# A nanobody against an archaeal iron-sulfur cluster assembly accessory protein

The site on this archaeal iron-sulfur cluster assembly accessory protein poses a mixed chemical problem. A helix bearing charged side chains lies beside a nonpolar patch and a glycine-rich strand that offers mostly backbone, and one nanobody must accommodate all three. Every structure and effect described here is predicted, and none rests on a binding measurement.

Target sequence: MVLVTERAVEELKKTLKAENKEEFGIKLYISSAGCHGPSYGMAVAEKAEDGEKVITSNGIKLFLTEQIETYLDGFELDFVETEYGAGFTVYNPNETASSCDSGCSSCH

Starting nanobody: QVQLVESGGGLVQPGGSLRLSCAASGFTLSDYGNSWVRQAPGEGFEWVSSILAGDITYDGDSAKGRFTTSRDDAKNTLYLQMSNLQPEDTGVYYCATSENLFATFEYSSWGQGTQVTVSS

This is the structural model for those sequences.
């Protein structure tokens, strides 16, 4: 199950309130693959589409397919600010970053 | 065709102000994440600020308290109001967009940039 962090809940509620969509949820999907795993897309949605499940995490409704839910099991949806930008990110908190060197290129 | 064109850069004294503009054509800015990014001479890109979903703005550390980002949807134009400029703010300022309204970590379109020089 994907956990929406406390920081992410605060920012999502701000966004939904600003759009007058407080009862809406967030659709999660895979948008592309990258060096450090797939990139995840997000969109405001009123309802789950056919084939999507509804999951509530810390008061936020998430819409995602069963396949994506299984893939993201144990992942977190967080909000981060870096020197390169701000935004929501989906990551695996149990992943050991030290076992996977930085960068896309192989150790070769 | 899709284009982002920055303007409003120039030479300004320390403590001065500038307003940068980014006119978009071929697409609607509000359908995308909008960002200002800058590059000082000989350095990498530094994120300045963004407008994301819900028209919520997020500022990088260098912009907080001094720069204000806004968008005029009728003109399809993004603005950066800069105040209390210092020499370390010198660089090329780019307008950039991302397909992800919820994050600014990857950009799909960039303008050519506008030069800001802060010098006494």
């Amino acid at each position: 199950m994907v956990l929406v962090t406390e920081r992410a809940v605060e920012e999502l509620k701000k966004t939904l309130k600003a759009e007058n969509k407080e009862e809406f949820g967030i659709k999660l999907y895979i948008s592309s693959a990258g060096c450090h795993g797939p990139s995840y897309g997000m969109a405001v949605a009123e309802k789950a589409e056919d084939g999507e499940k509804v999951i509530t995490s810390n008061g936020i409704k998430l819409f995602l397919t069963e396949q994506i839910e299984t893939y993201l099991d144990g992942f977190e949806l967080d909000f981060v600010e870096t020197e390169y930008g701000a935004g929501f990110t989906v990551y695996n908190p149990n992943e050991t970053a030290s076992s996977c060197d930085s960068g896309c290129s192989s150790c070769h | 065709q899709v284009q982002l064109v920055e303007s409003g850069g120039g030479l300004v004294q320390p403590g001065g102000s500038l307003r940068l503009s980014c006119a978009a054509s071929g697409f609607t800015l509000s359908d995308y994440g909008n960002s200002w990014v800058r590059q000082a001479p000989g350095e990498g890109f530094e994120w300045v600020s963004s407008i994301l979903a819900g028209d919520i703005t997020y500022d990088g550390d260098s912009a907080k308290g001094r720069f204000t980002t806004s968008r005029d949807d009728a003109k399809n134009t993004l603005y950066l109001q800069m105040s209390n400029l210092q020499p370390e703010d010198t660089g090329v300022y780019y307008c950039a967009t991302s397909e992800n309204l919820f994050a600014t970590f990857e950009y799909s379109s960039w303008g050519q940039g506008t030069q800001v020089t802060v010098s006494s």

Residues are numbered sequentially along each chain, with no antibody numbering scheme. The binder's CDR2 meets the target helix spanning E11 to E19. Its CDR3 hydrogen bonds to the target strand running from G85 to F88, while its framework residue W47 rests on the adjoining turn.

Each mutant is built from, and compared with, the best design so far, called the working design. Substitutions are carried forward only when they improve on it.

## The helix face and the strand edge

The first mutant combines G to Y at position 54, Y to F at position 58 and E to Q at position 106, and predicted affinity falls sharply. In the working design, the backbone of binder G54 hydrogen bonds to target E19. Binder Y58 hydrogen bonds to target E11 and lies against F79 and A86, while binder E106 only grazes the target. Phenylalanine lacks the hydroxyl for the E11 bond, but the mutant has no reliable pose, and no single substitution can be blamed.

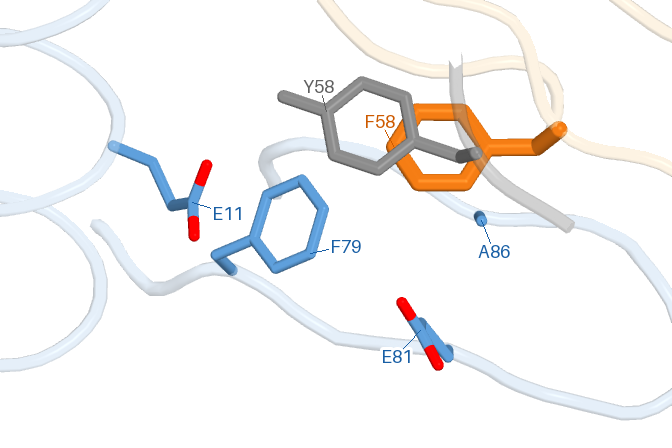
Y to F at position 58 near target E11, F79 and A86, with the old side chain gray, the new one orange and target residues blue. Dashes in these pictures mark polar contacts in a single prediction; the description keeps to bonds found in a majority of the models.

F to L at position 102 is predicted to destabilize the complex. Binder F102 sits against target M42, A43 and F88 and pairs its backbone with that of F88. Leucine keeps all of this and adds target I26, so the contacts alone do not explain the loss. A broad, flat ring may fill this nonpolar patch better than a smaller, branched side chain.

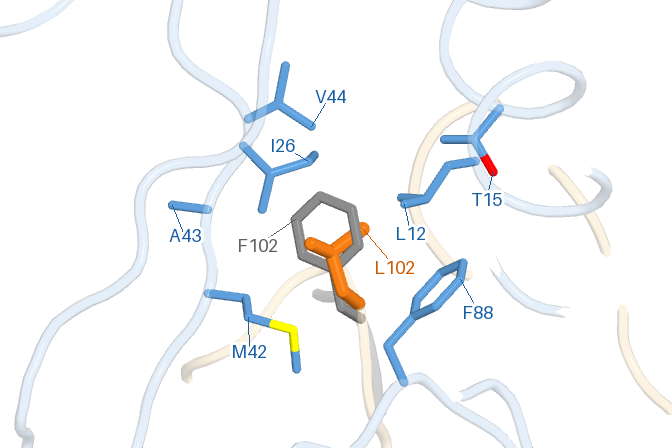
F to L at position 102, among target I26, M42, A43 and F88.

With G to D at position 54 alone, the binder is predicted to bind more weakly. No dependable pose replaces the one in which glycine's backbone bonds to target E19. Aspartate may be repelled by that glutamate, or the loop may need a backbone shape that glycine adopts most easily.

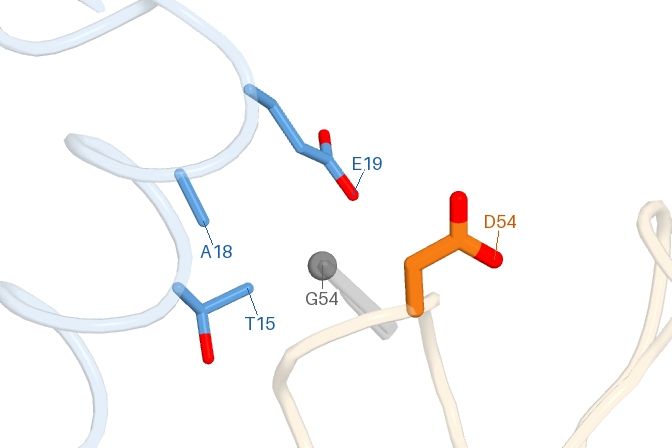
G to D at position 54, laid onto the earlier pose beside target T15, A18 and E19.

T to S at position 104 is expected to help, and this mutant becomes the working design. Both residues pair backbone to backbone with target A86 and make a further hydrogen bond to its main chain. Since the contacts are unchanged, the reason is uncertain. Serine keeps the hydroxyl and sheds a methyl group, which may ease the fit against the strand.

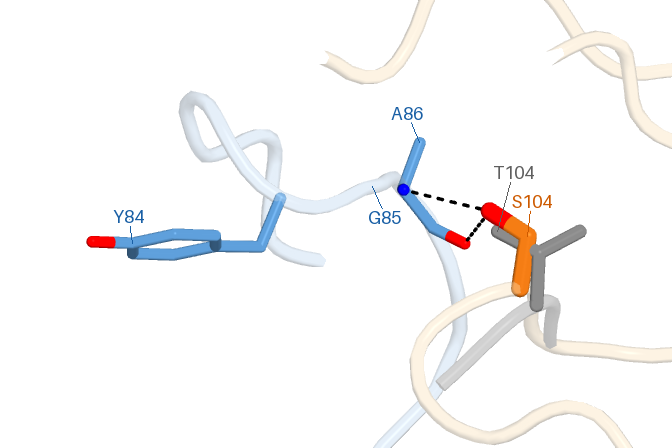
T to S at position 104, beside target Y84, G85 and A86.

Predicted affinity decreases steeply with L to F at position 52. The leucine only brushes target A86 and G87. Phenylalanine presses on both, but binder A103 loses its own contact with G87. The ring probably crowds the space where CDR3 meets the strand, so a new contact comes at the cost of an established one.

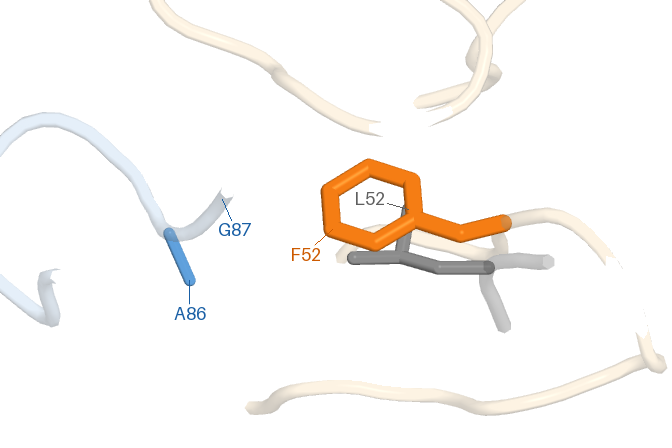
L to F at position 52, next to target A86 and G87.

## CDR3 along the target strand

Together, F to I at position 102, F to L at position 105 and Y to K at position 107 are predicted to destabilize the complex severely. Binder F102 had occupied the nonpolar patch, F105 had covered target V80 and G85 to G87, and Y107 had skimmed target Y84. Three aromatic rings disappear at once, and without a trustworthy pose their contributions cannot be separated.

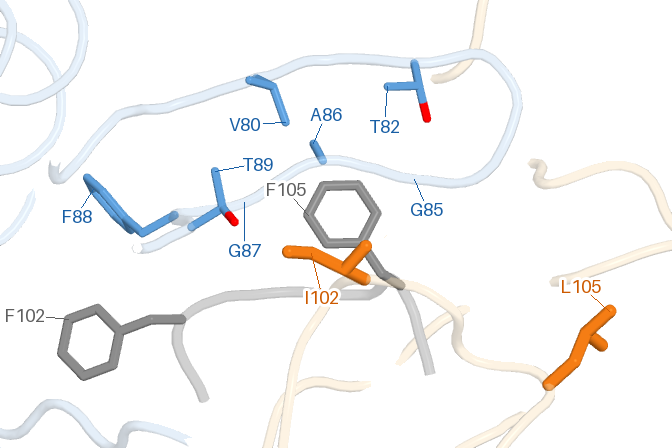
F to I at position 102 and F to L at position 105, laid onto the earlier pose near target V80 and G85 to F88.

F to T at position 105, on its own, is expected to hurt. Threonine keeps no lasting contact with the target, whereas phenylalanine spans V80, G85, A86 and G87. Glycine and alanine leave a strand's backbone exposed, and a flat ring probably covers that surface in a way a short polar side chain cannot.

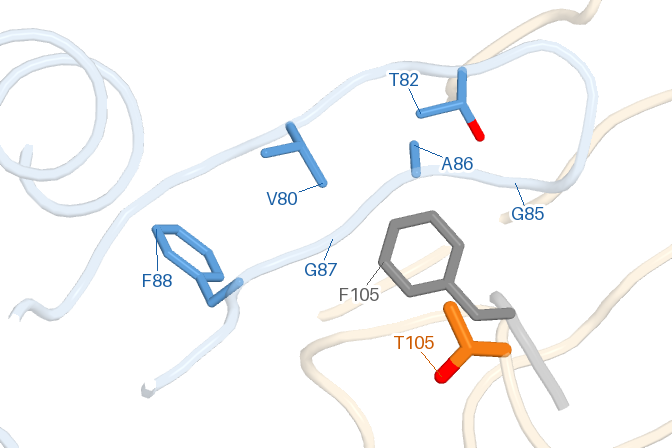
F to T at position 105, opposite target V80, G85, A86 and G87.

A mutant carrying G to R at position 54, A to I at position 103 and F to Y at position 105 is predicted to bind more weakly. Binder R54 preserves the backbone bond to target E19, so that bond does not strictly require glycine. Binder I103 trades alanine's snug contact with target G87 for glancing ones, and Y105 retains target G85 and A86 but loses V80 and G87. Although binder F102 gains target L12 and I26, the looser fit along the strand may outweigh this.

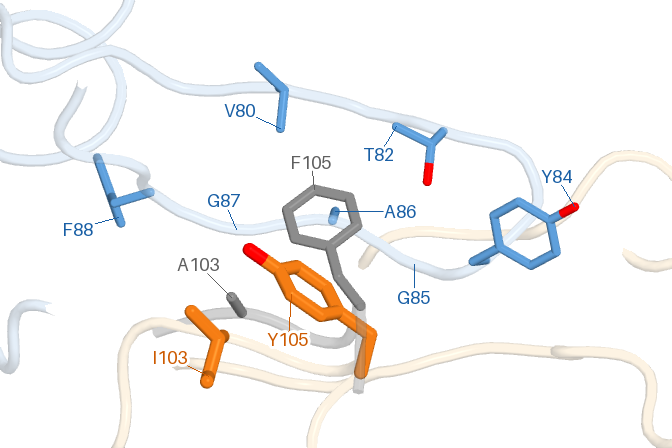
F to Y at position 105 and A to I at position 103, near target V80 and G85 to F88.

Predicted affinity falls a long way with A to M at position 53, S to I at position 104 and F to H at position 105. The pose shifts. Binder M53 settles against target T15, E19 and V44, where alanine had little contact, and binder L101 picks up target M42 and F88. However, I104 touches target V80 instead of bonding to A86, and H105 moves to target Y84. Binder F102 loses target A43 and its backbone bond to F88, and binder A103 leaves G87. The new packing seems a poor exchange for the strand pairing.

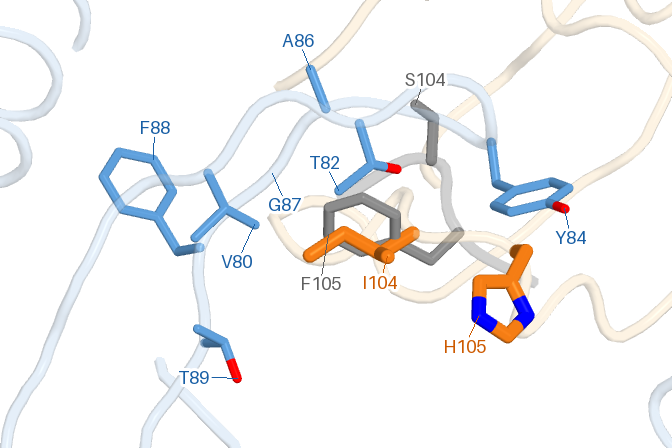
F to H at position 105 and S to I at position 104, near target V80, Y84 and A86.

Combining G to F at position 54, Y to F at position 58 and S to N at position 104 is expected to hurt badly. All three sites had hydrogen bonded to the target, at E19, E11 and A86 respectively, and no credible pose emerges. As in the first mutant, a ring at position 54 accompanies the loss of the hydroxyl at 58, so their effects remain entangled.

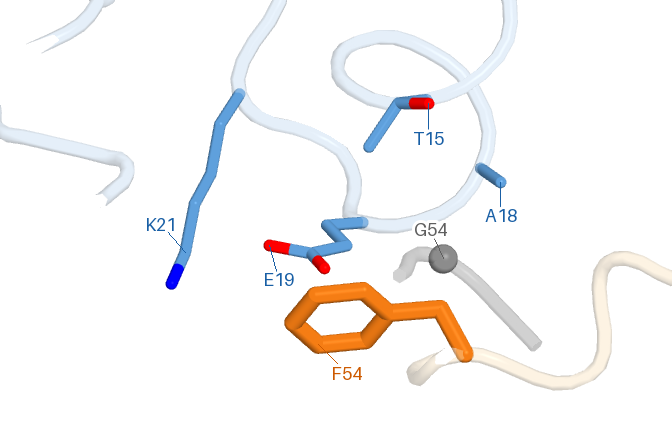
G to F at position 54, laid onto the earlier pose near target T15, A18, E19 and K21.

## The nonpolar patch and its neighbors

Predicted affinity rises with A to E at position 53 and F to W at position 102, and both enter the working design. Tryptophan keeps phenylalanine's contacts, extends to target L12, T15, I26 and V44, and adds a hydrogen bond to the backbone of M42, presumably through its indole NH. Binder E53 rests against target T15 and E19, which alanine scarcely reached, although it brings like charges together. The tryptophan is the likelier source of the gain, but neither substitution is tested alone.

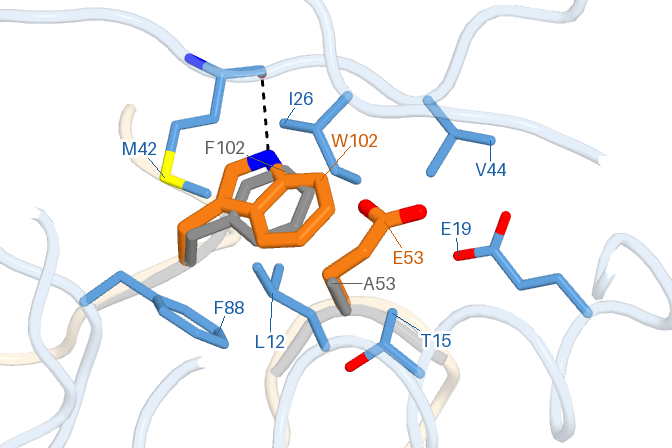
F to W at position 102 and A to E at position 53, with target L12, T15, E19, I26, M42 and F88.

A to P at position 103 is predicted to destabilize the complex greatly. Alanine lies against target G87, whereas proline only skims T89 and V90 in a displaced pose. Binder L52, N100 and L101 find new contacts, but W102 loses target T15 and I26, and E53 loses target E19. Proline's restricted backbone probably distorts the segment that pairs with the strand.

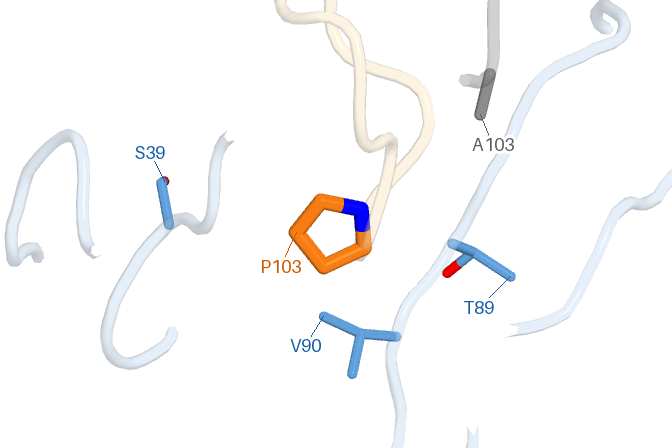
A to P at position 103, with the old binder laid onto the new pose near target S39, T89 and V90.

With E to P at position 53, the binder is predicted to bind far more weakly. Proline keeps the contact with target T15 and removes the like-charge pairing with E19, yet the pose moves. Binder W102 loses target T15 and I26, and the backbone bond to target F88 passes from W102 to binder L101. A constrained CDR2 may thus push CDR3 out of register.

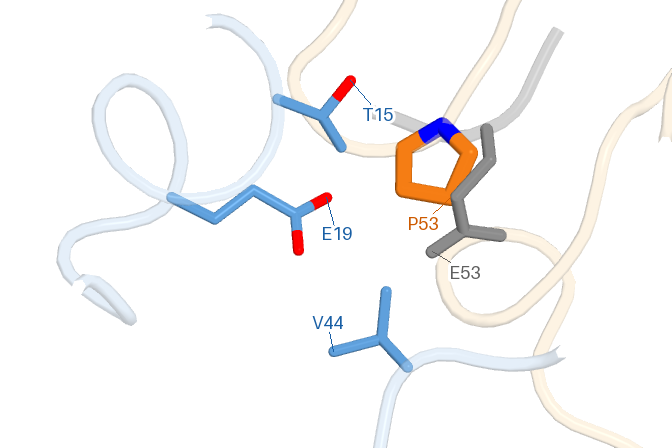
E to P at position 53, near target T15, E19 and V44.

A large decrease in predicted affinity follows A to L at position 103, S to G at position 104 and F to I at position 105. Binder L103 still meets target G87. G104 keeps the backbone pairing with target A86 but lacks serine's additional bond, and I105 covers only target Y84 and G85. A new bond from binder Y107 to the backbone of target Y84 apparently cannot make up for the thinner coverage.

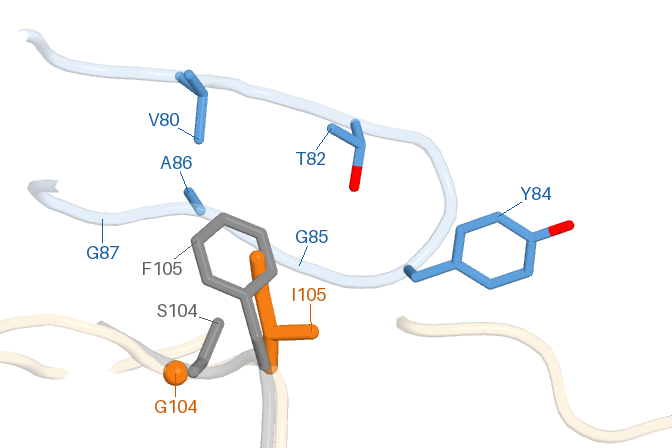
F to I at position 105 and S to G at position 104, beside target V80 and Y84 to G87.

F to H at position 105, this time alone, is expected to hurt. Histidine holds no consistent contact where phenylalanine covered target V80 and G85 to G87. It is flat but smaller and more polar, which suggests that ring shape alone is insufficient here.

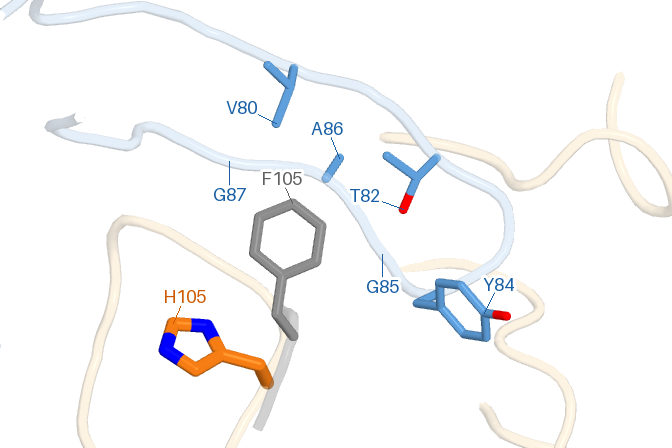
F to H at position 105, opposite target V80, G85, A86 and G87.

## The rim of the interface

Predicted affinity is essentially unchanged by D to N at position 31, G to A at position 33 and D to G at position 55. None of these positions touches the target consistently, before or after, and the substitutions are not kept.

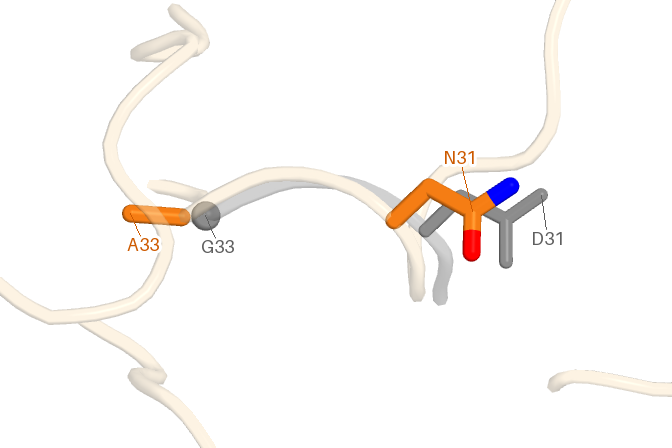
D to N at position 31 and G to A at position 33, with no target residue close enough to be drawn.

I to L at position 56 is also expected to make little difference, so isoleucine stays. Both isomers lie against target K14 and T15, suggesting that this part of the helix is indifferent to where the side chain branches.

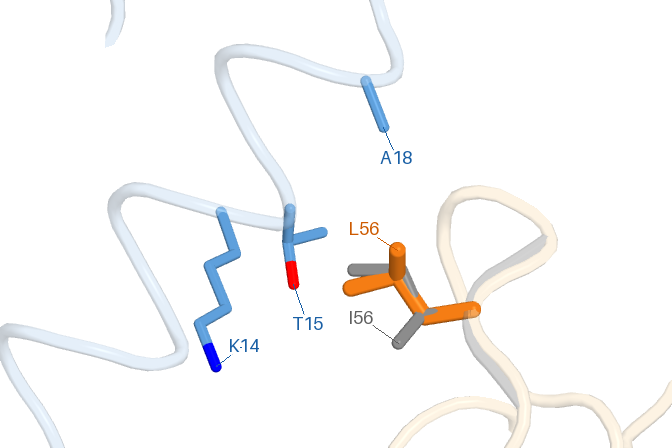
I to L at position 56, against target K14, T15 and A18.

D to N at position 31, G to A at position 33 and L to R at position 101 are predicted to stabilize the complex, and all three join the working design. None makes a persistent target contact in either form, so contacts offer no explanation. The first two appeared in a neutral mutant, which points toward R101, although that mutant also altered position 55. Removing a negative charge and adding a positive one might suit this acidic target.

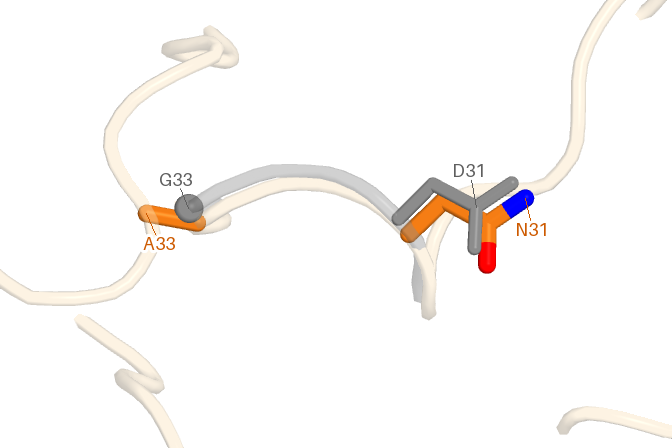
D to N at position 31 and G to A at position 33, neither near enough to the target for its residues to appear.

Predicted affinity falls drastically with Y to L at position 58, and no convincing pose remains. Tyrosine hydrogen bonds to target E11 while lying against E11, F79 and A86, thereby bridging helix and strands. Leucine lacks both ring and hydroxyl, so this mutant shows the modelled importance of tyrosine without separating the two features.

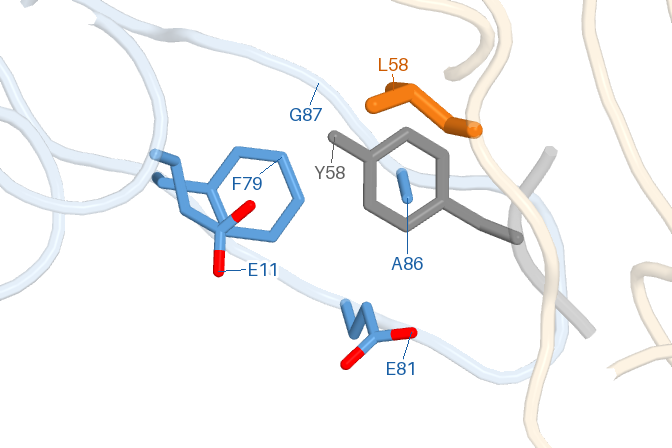
Y to L at position 58, among target E11, F79 and A86.

## What the target wants from a binder

The best design carries N31, A33, E53, R101, W102 and S104 in place of the starting residues. It is predicted to bind much more tightly than the starting nanobody, with a confidently modelled interface.

Final nanobody: QVQLVESGGGLVQPGGSLRLSCAASGFTLSNYANSWVRQAPGEGFEWVSSILEGDITYDGDSAKGRFTTSRDDAKNTLYLQMSNLQPEDTGVYYCATSENRWASFEYSSWGQGTQVTVSS

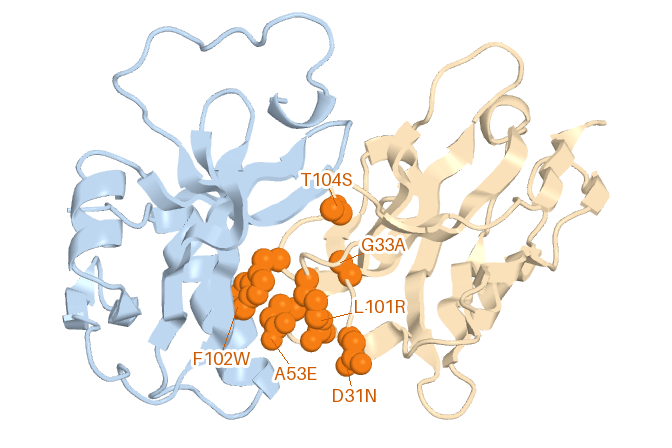
The whole final complex, with the target pale blue, the binder pale orange and side chains that differ from the start as orange spheres.

The predictions favor three aromatic anchors on the binder. Tryptophan at 102 fills the patch around target L12, I26, M42 and F88, phenylalanine at 105 covers target V80 and the glycine-rich strand, and tyrosine at 58 links target E11 to F79. Small residues suit the stretch between the CDR3 anchors, with alanine at 103 and serine at 104 accompanying the backbone pairing to target A86 and F88. Binder W47 covers the target's turn, though it is never varied.

Along the helix, the predictions favor keeping glycine at binder position 54, accept isoleucine or leucine at 56, and tolerate glutamate at 53 alongside W102. Less negative charge at the rim may help. They argue against proline at 53 or 103, a bulky ring at 52, aspartate at 54, leucine at 58 or 102, and smaller polar residues at 105. Extra contacts are not expected to pay when they displace CDR3 from the target strand.